# A nanobody against a Spirochaetales cupin

The nanobody covered a patch of loop and short helix on a cupin from Spirochaetales, together with neighboring strands that carried charged and aromatic side chains. Nothing here was measured: the structures were modelled, and every effect on binding was a computed judgment of the predicted interface.

Target sequence: MQEKVIDSEMHGFRDVFFSKGWRVAYADYNPLGNDIAAIHKIEKHLETEEVFYLLKGSVCLVTAGQGEAIGPLICHYLKEGTLYVVDKGEWHVGVFHPGSAVLIVENEAESLSNSYELCSKDRESLKKIFI

Starting binder: QVQLVESGGGLVQAGGSLRLSCAASGSTLSDLFVGWYRQAPGKQRDFLAVIYVSGSTRYADSVKGRFTISRDNAKNTAYLQMNSLKVEDTAVYYCAAAPPDDQRTFYWGQGTQVTVSS

This is the structural model for those sequences.
Amino acid sequence: MQEKVIDSEMHGFRDVFFSKGWRVAYADYNPLGNDIAAIHKIEKHLETEEVFYLLKGSVCLVTAGQGEAIGPLICHYLKEGTLYVVDKGEWHVGVFHPGSAVLIVENEAESLSNSYELCSKDRESLKKIFI
Amino acid sequence: QVQLVESGGGLVQAGGSLRLSCAASGSTLSDLFVGWYRQAPGKQRDFLAVIYVSGSTRYADSVKGRFTISRDNAKNTAYLQMNSLKVEDTAVYYCAAAPPDDQRTFYWGQGTQVTVSS
């Protein structure tokens, strides 16, 4: 058995444990990284899924479909006790409220990914659906 | 590659003011989100203020109205103006920066000590 302590001096995303095929990460609110005002990019992982599980507070998992271009931005507020799976090729980004944290399970290594830089119009649309 | 160096810390009496500086090299600060954090002994590192690439700012409730974040692009330097200092503000103060296109990369300075005496 191993005990993994979350580093209290770090903020935002950090890896906690690596195994063959998968890793566990912890992400908490960081105004520089995952506040609504910090969101400039959305991503999709072409060959792997990503799992989100709410630990505390409020987090919106934003999706934008599985096409080559982003579709409509949809905010999915994570519920306690529910495991959320981002599908292969699904555009997504997590947007955090202060005091929030999630556990993440994903592939152990970097996977093939596409990114899309959100323009000012996209970011304004995101602000309207983030409450 | 980005290096951040804080300066301007020291001893100050309660009610006083201090301005911290964060000099950057290896990147242009106006292309980064820049923030200030602090850590008191035995506590976690707490967020204080951020200035985004847009120029908009956000503050922790504990310092709102007393602290002001700014940057001088010509000097590639960010500042934290701290007014009406309290003993509770005693901590090591850290500058941080993050690129808008990478939510998992953060750059940290080594910290500067601020001690507020009564």
């Amino acid at each position: 058995m191993q005990e993994k302590v979350i580093d209290s001096e770090m903020h935002g995303f950090r890896d906690v444990f690596f195994s063959k095929g998968w890793r566990v990460a912890y992400a908490d609110y960081n105004p520089l990284g995952n506040d609504i005002a910090a969101i400039h990019k959305i991503e999709k992982h072409l060959e792997t899924e990503e799992v989100f599980y709410l630990l505390k507070g409020s987090v919106c998992l934003v999706t934008a479909g599985q096409g080559e271009a982003i579709g409509p931005l949809i905010c999915h507020y994570l519920k306690e006790g529910t495991l959320y799976v981002v599908d292969k090729g699904e555009w997504h980004v997590g947007v955090f409220h202060p005091g929030s944290a999630v556990l993440i399970v994903e592939n152990e290594a970097e996977s093939l990914s596409n990114s899309y830089e959100l323009c000012s119009k996209d970011r304004e649309s995101l602000k309207k659906i983030f409450i | 590659q980005v290096q951040l160096v804080e300066s301007g810390g020291g001893l100050v009496q309660a009610g006083g003011s201090l301005r911290l500086s964060c000099a950057a090299s290896g990147s242009t600060l106006s292309d980064l989100f820049v923030g200030w954090y602090r850590q008191a002994p035995g506590k976690q590192r707490d967020f204080l203020a951020v200035i985004y690439v847009s120029g908009s700012t956000r503050y922790a409730d504990s310092v709102k109205g007393r602290f002001t974040i700014s940057r001088d692009n010509a000097k590639n330097t960010a500042y934290l103006q701290m007014n009406s200092l309290k003993v509770e503000d005693t901590a090591v103060y850290y500058c941080a920066a993050a690129p808008p296109d990478d939510q998992r990369t953060f750059y940290w300075g080594q910290g500067t000590q601020v001690t507020v005496s009564s």

Residues were numbered sequentially along each chain, without an antibody numbering scheme. Each variant was built from, and compared with, the best design so far, called the reference.

## The loop around target Leu32

The first variant combined F33N in CDR1 with F106M in CDR3. Binder Phe33 had rested against target Leu32, Ala38 and His40, and Phe106 against target Asn30, Leu32 and Gly33. The calculation strongly favored the pair, and this variant became the reference. Asn33 hydrogen-bonded to the Leu32 backbone, and both new side chains still touched that leucine. Elsewhere, binder Phe47 reached Leu32 and Val53 reached His40, while framework Tyr37 and Gln39 lost hydrogen bonds. A small amide may have suited the loop's backbone better than a ring, but neither swap could be credited alone.

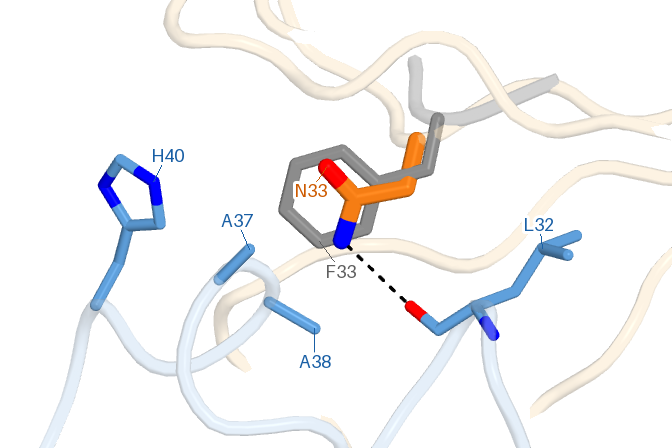
Binder swap F33N, with the old side chain in gray, the new one in orange and target Leu32, Ala37, Ala38 and His40 in blue. The close-ups each come from a single predicted structure, whose polar contacts are dashed; the discussion ignores those that don't recur across predictions.

Next came N33Y, Y52F and Q103P. Binder Asn33, Tyr52 and Gln103 had hydrogen-bonded to the target backbone at Leu32, Pro31 and Gly94, respectively. The variant came out far behind in the prediction. It could not be placed reliably on the target, so its contacts were unknown, although replacing several backbone partners at once was a plausible cause.

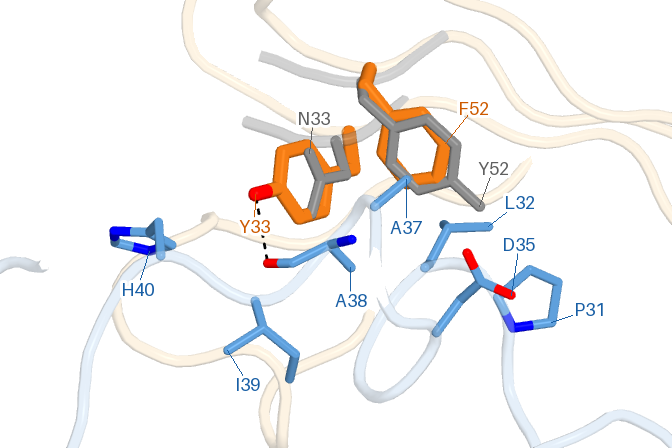
Swaps Y52F and N33Y beside target Pro31, Leu32, Ala38 and His40.

G35D altered a CDR1 glycine that had only grazed target Leu32. This swap was heavily disfavored, and no dependable binding arrangement emerged. Aspartate probably brought bulk and a poorly solvated charge into a tight space near the leucine.

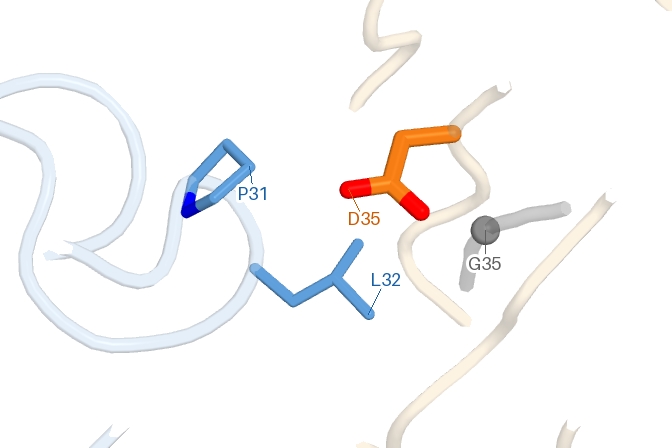
Swap G35D with target Pro31 and Leu32.

## CDR2 and the short helix

V50Y and Y52K were made together. Binder Val50 had touched target Leu32, while Tyr52 had lain against target Pro31, Ala37 and Ala38 and bonded to the Pro31 backbone. The prediction put the pair far behind the reference and left its position uncertain. Crowding by the new tyrosine, loss of the old one, or both could have been responsible.

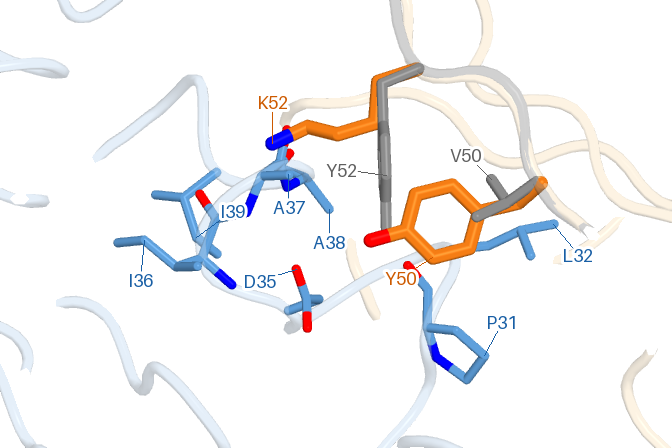
Swaps Y52K and V50Y, overlaid on the reference pose, near target Pro31, Leu32, Ala37 and Ala38.

Y52V changed only the tyrosine that spanned target Pro31 and the two helical alanines. It was strongly disfavored by the calculation. Val52 still touched Ala37 and Ala38 but lost both the packing and the hydrogen bond at Pro31. A short, branched side chain apparently could not bridge helix and loop.

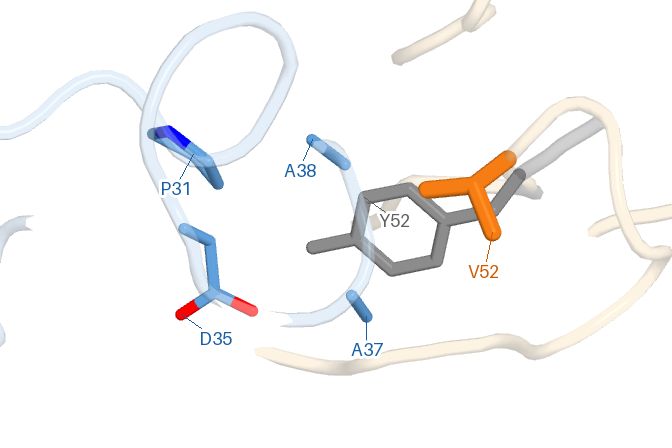
Swap Y52V facing target Pro31, Asp35, Ala37 and Ala38.

## From target Pro31 to His40

In CDR3, P100V replaced a proline that had leaned on target His40. The variant came out ahead and became the reference. Val100 kept the His40 contact, and a hydrogen bond returned between binder Gln39 and target Glu9. The local contacts did not explain the gain, though releasing proline's backbone constraint may have let CDR3 settle better.

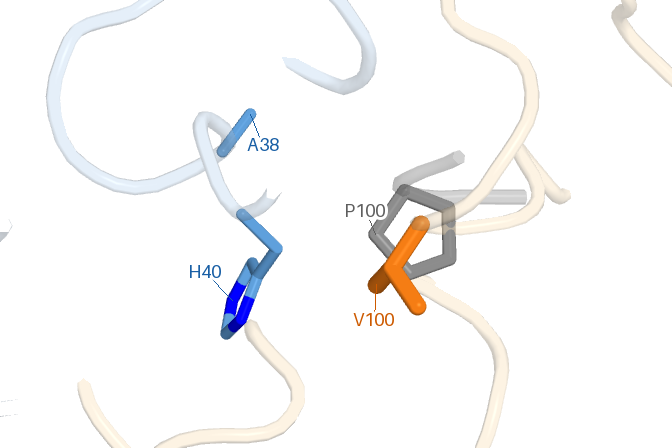
Swap P100V next to target Ala38 and His40.

Y52F removed just the hydroxyl through which binder Tyr52 had bonded to the target Pro31 backbone. The calculation disfavored it. Phe52 lay against target Asp35, Ala37 and Ala38 but no longer engaged Pro31. The penalty was milder than valine's had been, suggesting that both ring and hydroxyl contributed.

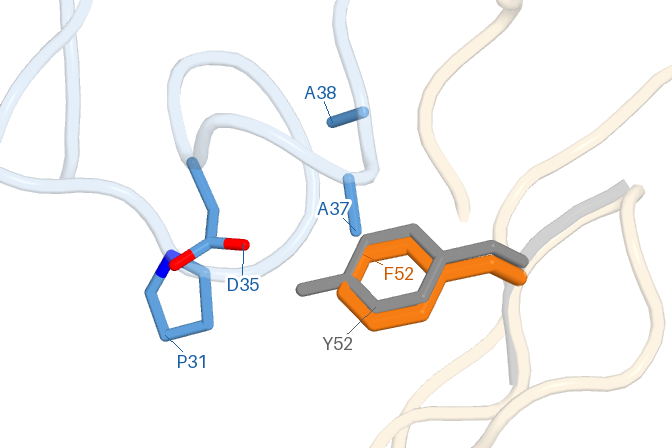
Swap Y52F among target Pro31, Asp35, Ala37 and Ala38.

N33Y, now alone, replaced the asparagine bonded to the backbone of target Leu32. This variant fell far behind in the prediction. Tyr33 formed hydrogen bonds to target His40 and the Ala38 backbone, but the Leu32 bond disappeared, as did the contacts of binder Phe47 with Leu32 and Val53 with His40. The large ring seemed to win its new bonds at its neighbors' expense.

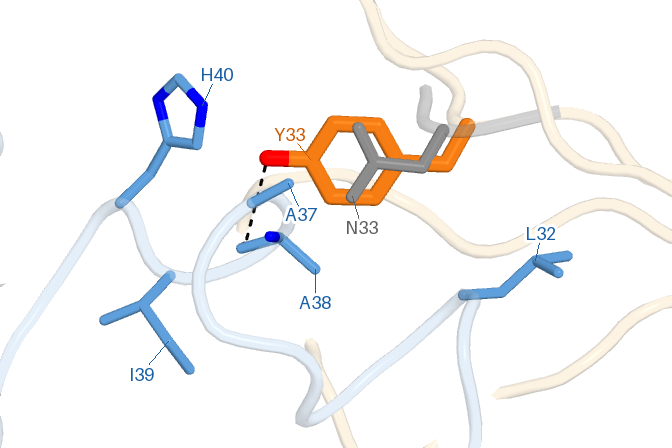
Swap N33Y with target Leu32, Ala38 and His40.

Y52R and V53I changed adjacent CDR2 residues. Tyr52 had joined target Pro31 to the helix, and Val53 had touched target His40. The pair was strongly disfavored. Arg52 retained the Pro31 hydrogen bond and added a salt bridge to target Asp35, while Ile53 stayed on His40. However, position 52 lost its packing against Pro31 and Ala38, and binder Phe47 left target Leu32. A new charge pair seemingly could not replace the ring's fit, although the isoleucine's share was unknown.

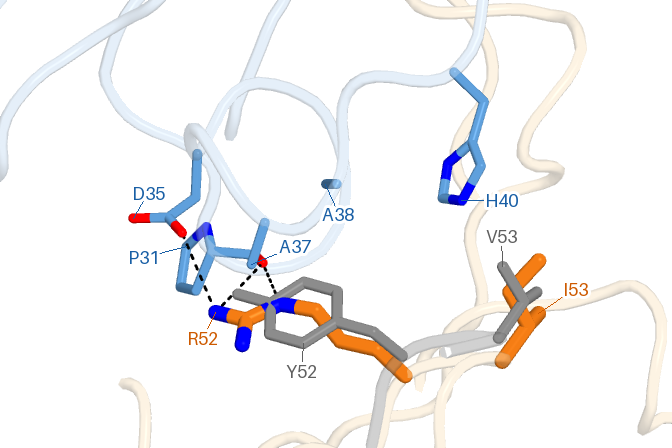
Swaps Y52R and V53I near target Pro31, Asp35, Ala37 and His40.

Another variant combined V53Y, A98V and Q103P. Binder Val53 had rested on target His40 and Ala98 on target Leu32, whereas Gln103 by then only brushed the target around Gly33 and Gly94. The calculation favored this variant, and all three swaps entered the reference. Tyr53 kept the His40 contact and added hydrogen bonds to target Arg123 and the Ile39 backbone. Val98 covered both Leu32 and Gly33, and Pro103 made little contact. Binder Asn33 also reached target Ala38, although Met106 left Leu32 and Tyr52 lost its packing against Pro31. The longer polar reach and fuller cover of the loop were plausible benefits, but neither was isolated.

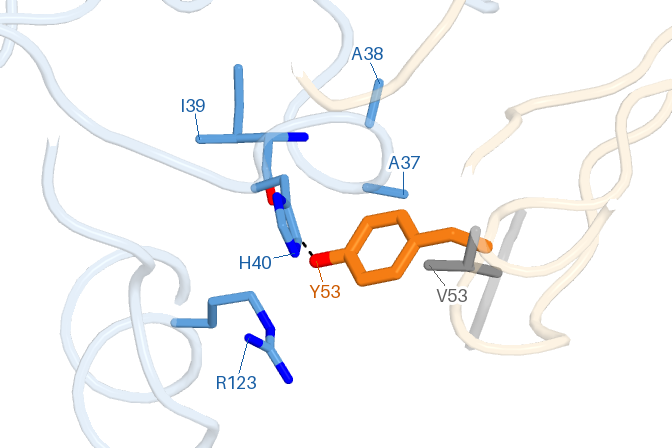
Swap V53Y alongside target Ile39, His40 and Arg123.

## The loops and the charged strands

N33M, D101S and P103E followed. Binder Asn33 had bonded to the target Leu32 backbone and touched Ala38, while Asp101 and Pro103 had skimmed target Lys41 and Gly33, respectively. The variant came out behind. Ser101 made a backbone hydrogen bond to Lys41, and Glu103 formed a salt bridge with that lysine but sat near the like-charged target Glu43. Met33 kept only Ala38, and binder Tyr53 lost its Ile39 bond. Those losses and the repulsion may have outweighed the gains at Lys41.

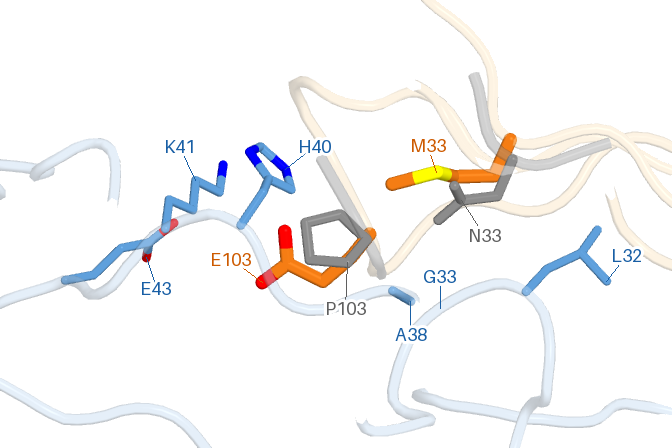
Swaps N33M and P103E with target Leu32, Ala38, Lys41 and Glu43.

G35N was paired with R104Q. Binder Gly35 had lain at the edge of target Leu32. Arg104 had rested on target Phe13 and formed salt bridges with Glu50 and Glu106, despite the nearby target Arg23. The calculation heavily disfavored the variant and found no trustworthy placement for it. Neutral glutamine could not form those salt bridges, and asparagine may have crowded position 35, so either swap could have done the damage.

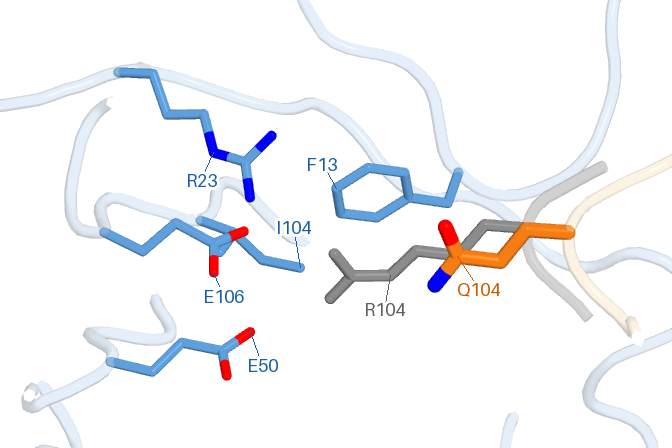
Swap R104Q amid target Phe13, Arg23, Glu50 and Glu106.

Y52W, A97E and V98R each enlarged a binder side chain. Tyr52 had engaged the target Pro31 backbone and the helix, Ala97 had scarcely reached target Leu32, and Val98 had covered Leu32 and Gly33. This combination came out far behind. Trp52 kept the Pro31 bond, Glu97 remained marginal and Arg98 still touched Leu32 and Gly33, though binder Phe47 lost Leu32. The contacts offered little explanation for so large a drop; placing charges beside a hydrophobic leucine was one possible cost.

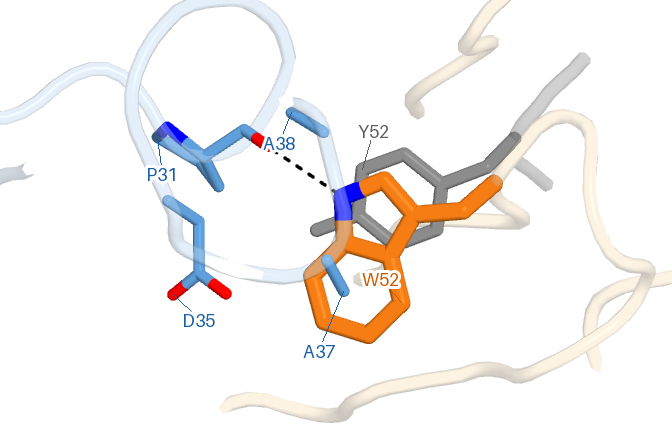
Swap Y52W beside target Pro31, Asp35, Ala37 and Ala38.

N33K, Y52I and R104V involved all three CDRs. The old side chains had bonded, respectively, to the target's Leu32 backbone, its Pro31 backbone, and its Glu50 and Glu106. The variant was strongly disfavored, and its modelled position was too uncertain to interpret. Removing these polar links together probably left too little to orient the binder.

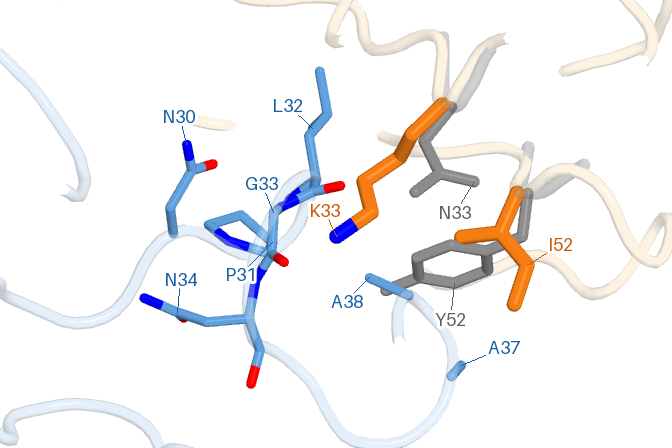
Swaps Y52I and N33K, overlaid on the reference pose, near target Pro31, Leu32, Ala37 and Ala38.

## The helix and its flanking residues

Y52F, Y53I and R58K all lay in CDR2. Tyr52 had bonded to target Pro31, Tyr53 to target Ile39 and Arg123, and Arg58 to target Tyr29 and Asp35. The variant came out about level with the reference, which was retained. Lys58 preserved the Tyr29 hydrogen bond and the Asp35 salt bridge, while Phe52 and Ile53 kept their packing but lost their hydrogen bonds. Since Y52F alone had been disfavored, some compensation was possible, but the contacts did not reveal it.

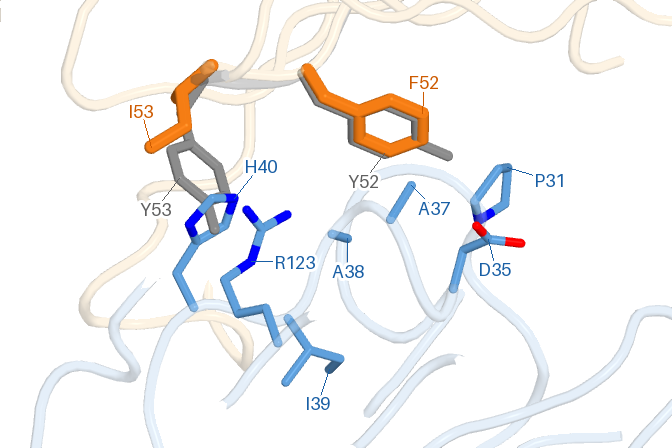
Swaps Y52F and Y53I with target Pro31, Ala38, Ile39, His40 and Arg123.

V34G accompanied Y52E. Binder Val34 had made only glancing contact with target Leu32, while Tyr52 had held the Pro31 backbone and both helical alanines. The prediction placed the pair far behind. Glu52 touched only Ala37, and binder Tyr53 traded its Ile39 and Arg123 bonds for one to target His40. Glutamate may have been repelled by target Asp35, and glycine may have loosened the base of CDR1.

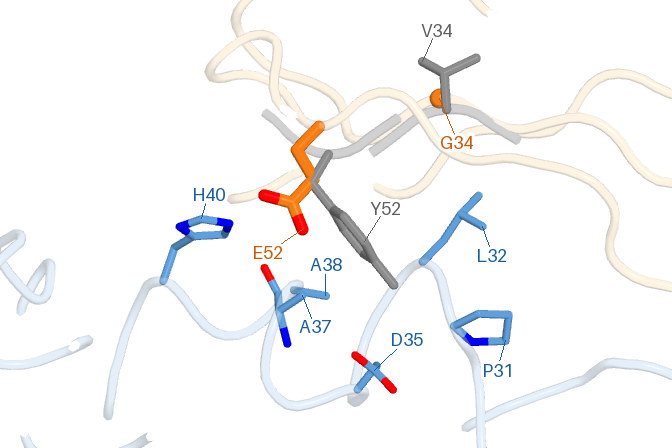
Swaps Y52E and V34G near target Pro31, Leu32, Asp35 and Ala37.

## The interface as a whole

The best design carried F33N, V53Y, A98V, P100V, Q103P and F106M. It came out far ahead of the starting binder, with a confidently predicted interface.

Final binder: QVQLVESGGGLVQAGGSLRLSCAASGSTLSDLNVGWYRQAPGKQRDFLAVIYYSGSTRYADSVKGRFTISRDNAKNTAYLQMNSLKVEDTAVYYCAAVPVDDPRTMYWGQGTQVTVSS

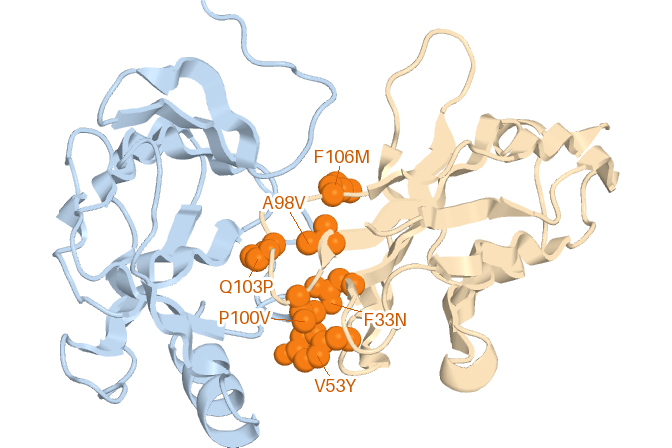
The whole final complex, with the target in pale blue, the binder in pale orange and the side chains changed from the start as orange spheres.

The predictions favored an uncharged, largely hydrophobic surround for target Leu32, supplied by binder Tyr37, Phe47, Val50 and Val98. Beside it, they favored a compact asparagine at 33 and a tyrosine at 52, both bonded to the target loop's backbone. Single swaps supported these two preferences, as they did valine over proline at 100, against target His40.

Other preferences rested on combined swaps. The best design placed tyrosine at 53 against His40, although isoleucine was tolerated in one combination. It also presented positive charge at 58 toward target Asp35, and arginine at 104 toward target Glu50 and Glu106.

The predictions disfavored bulky residues at binder position 33, loss of the ring at 52, and variants that replaced Gly35 or Arg104 or put charge beside target Leu32. Added hydrogen bonds and salt bridges did not rescue variants that disturbed the fit around that loop.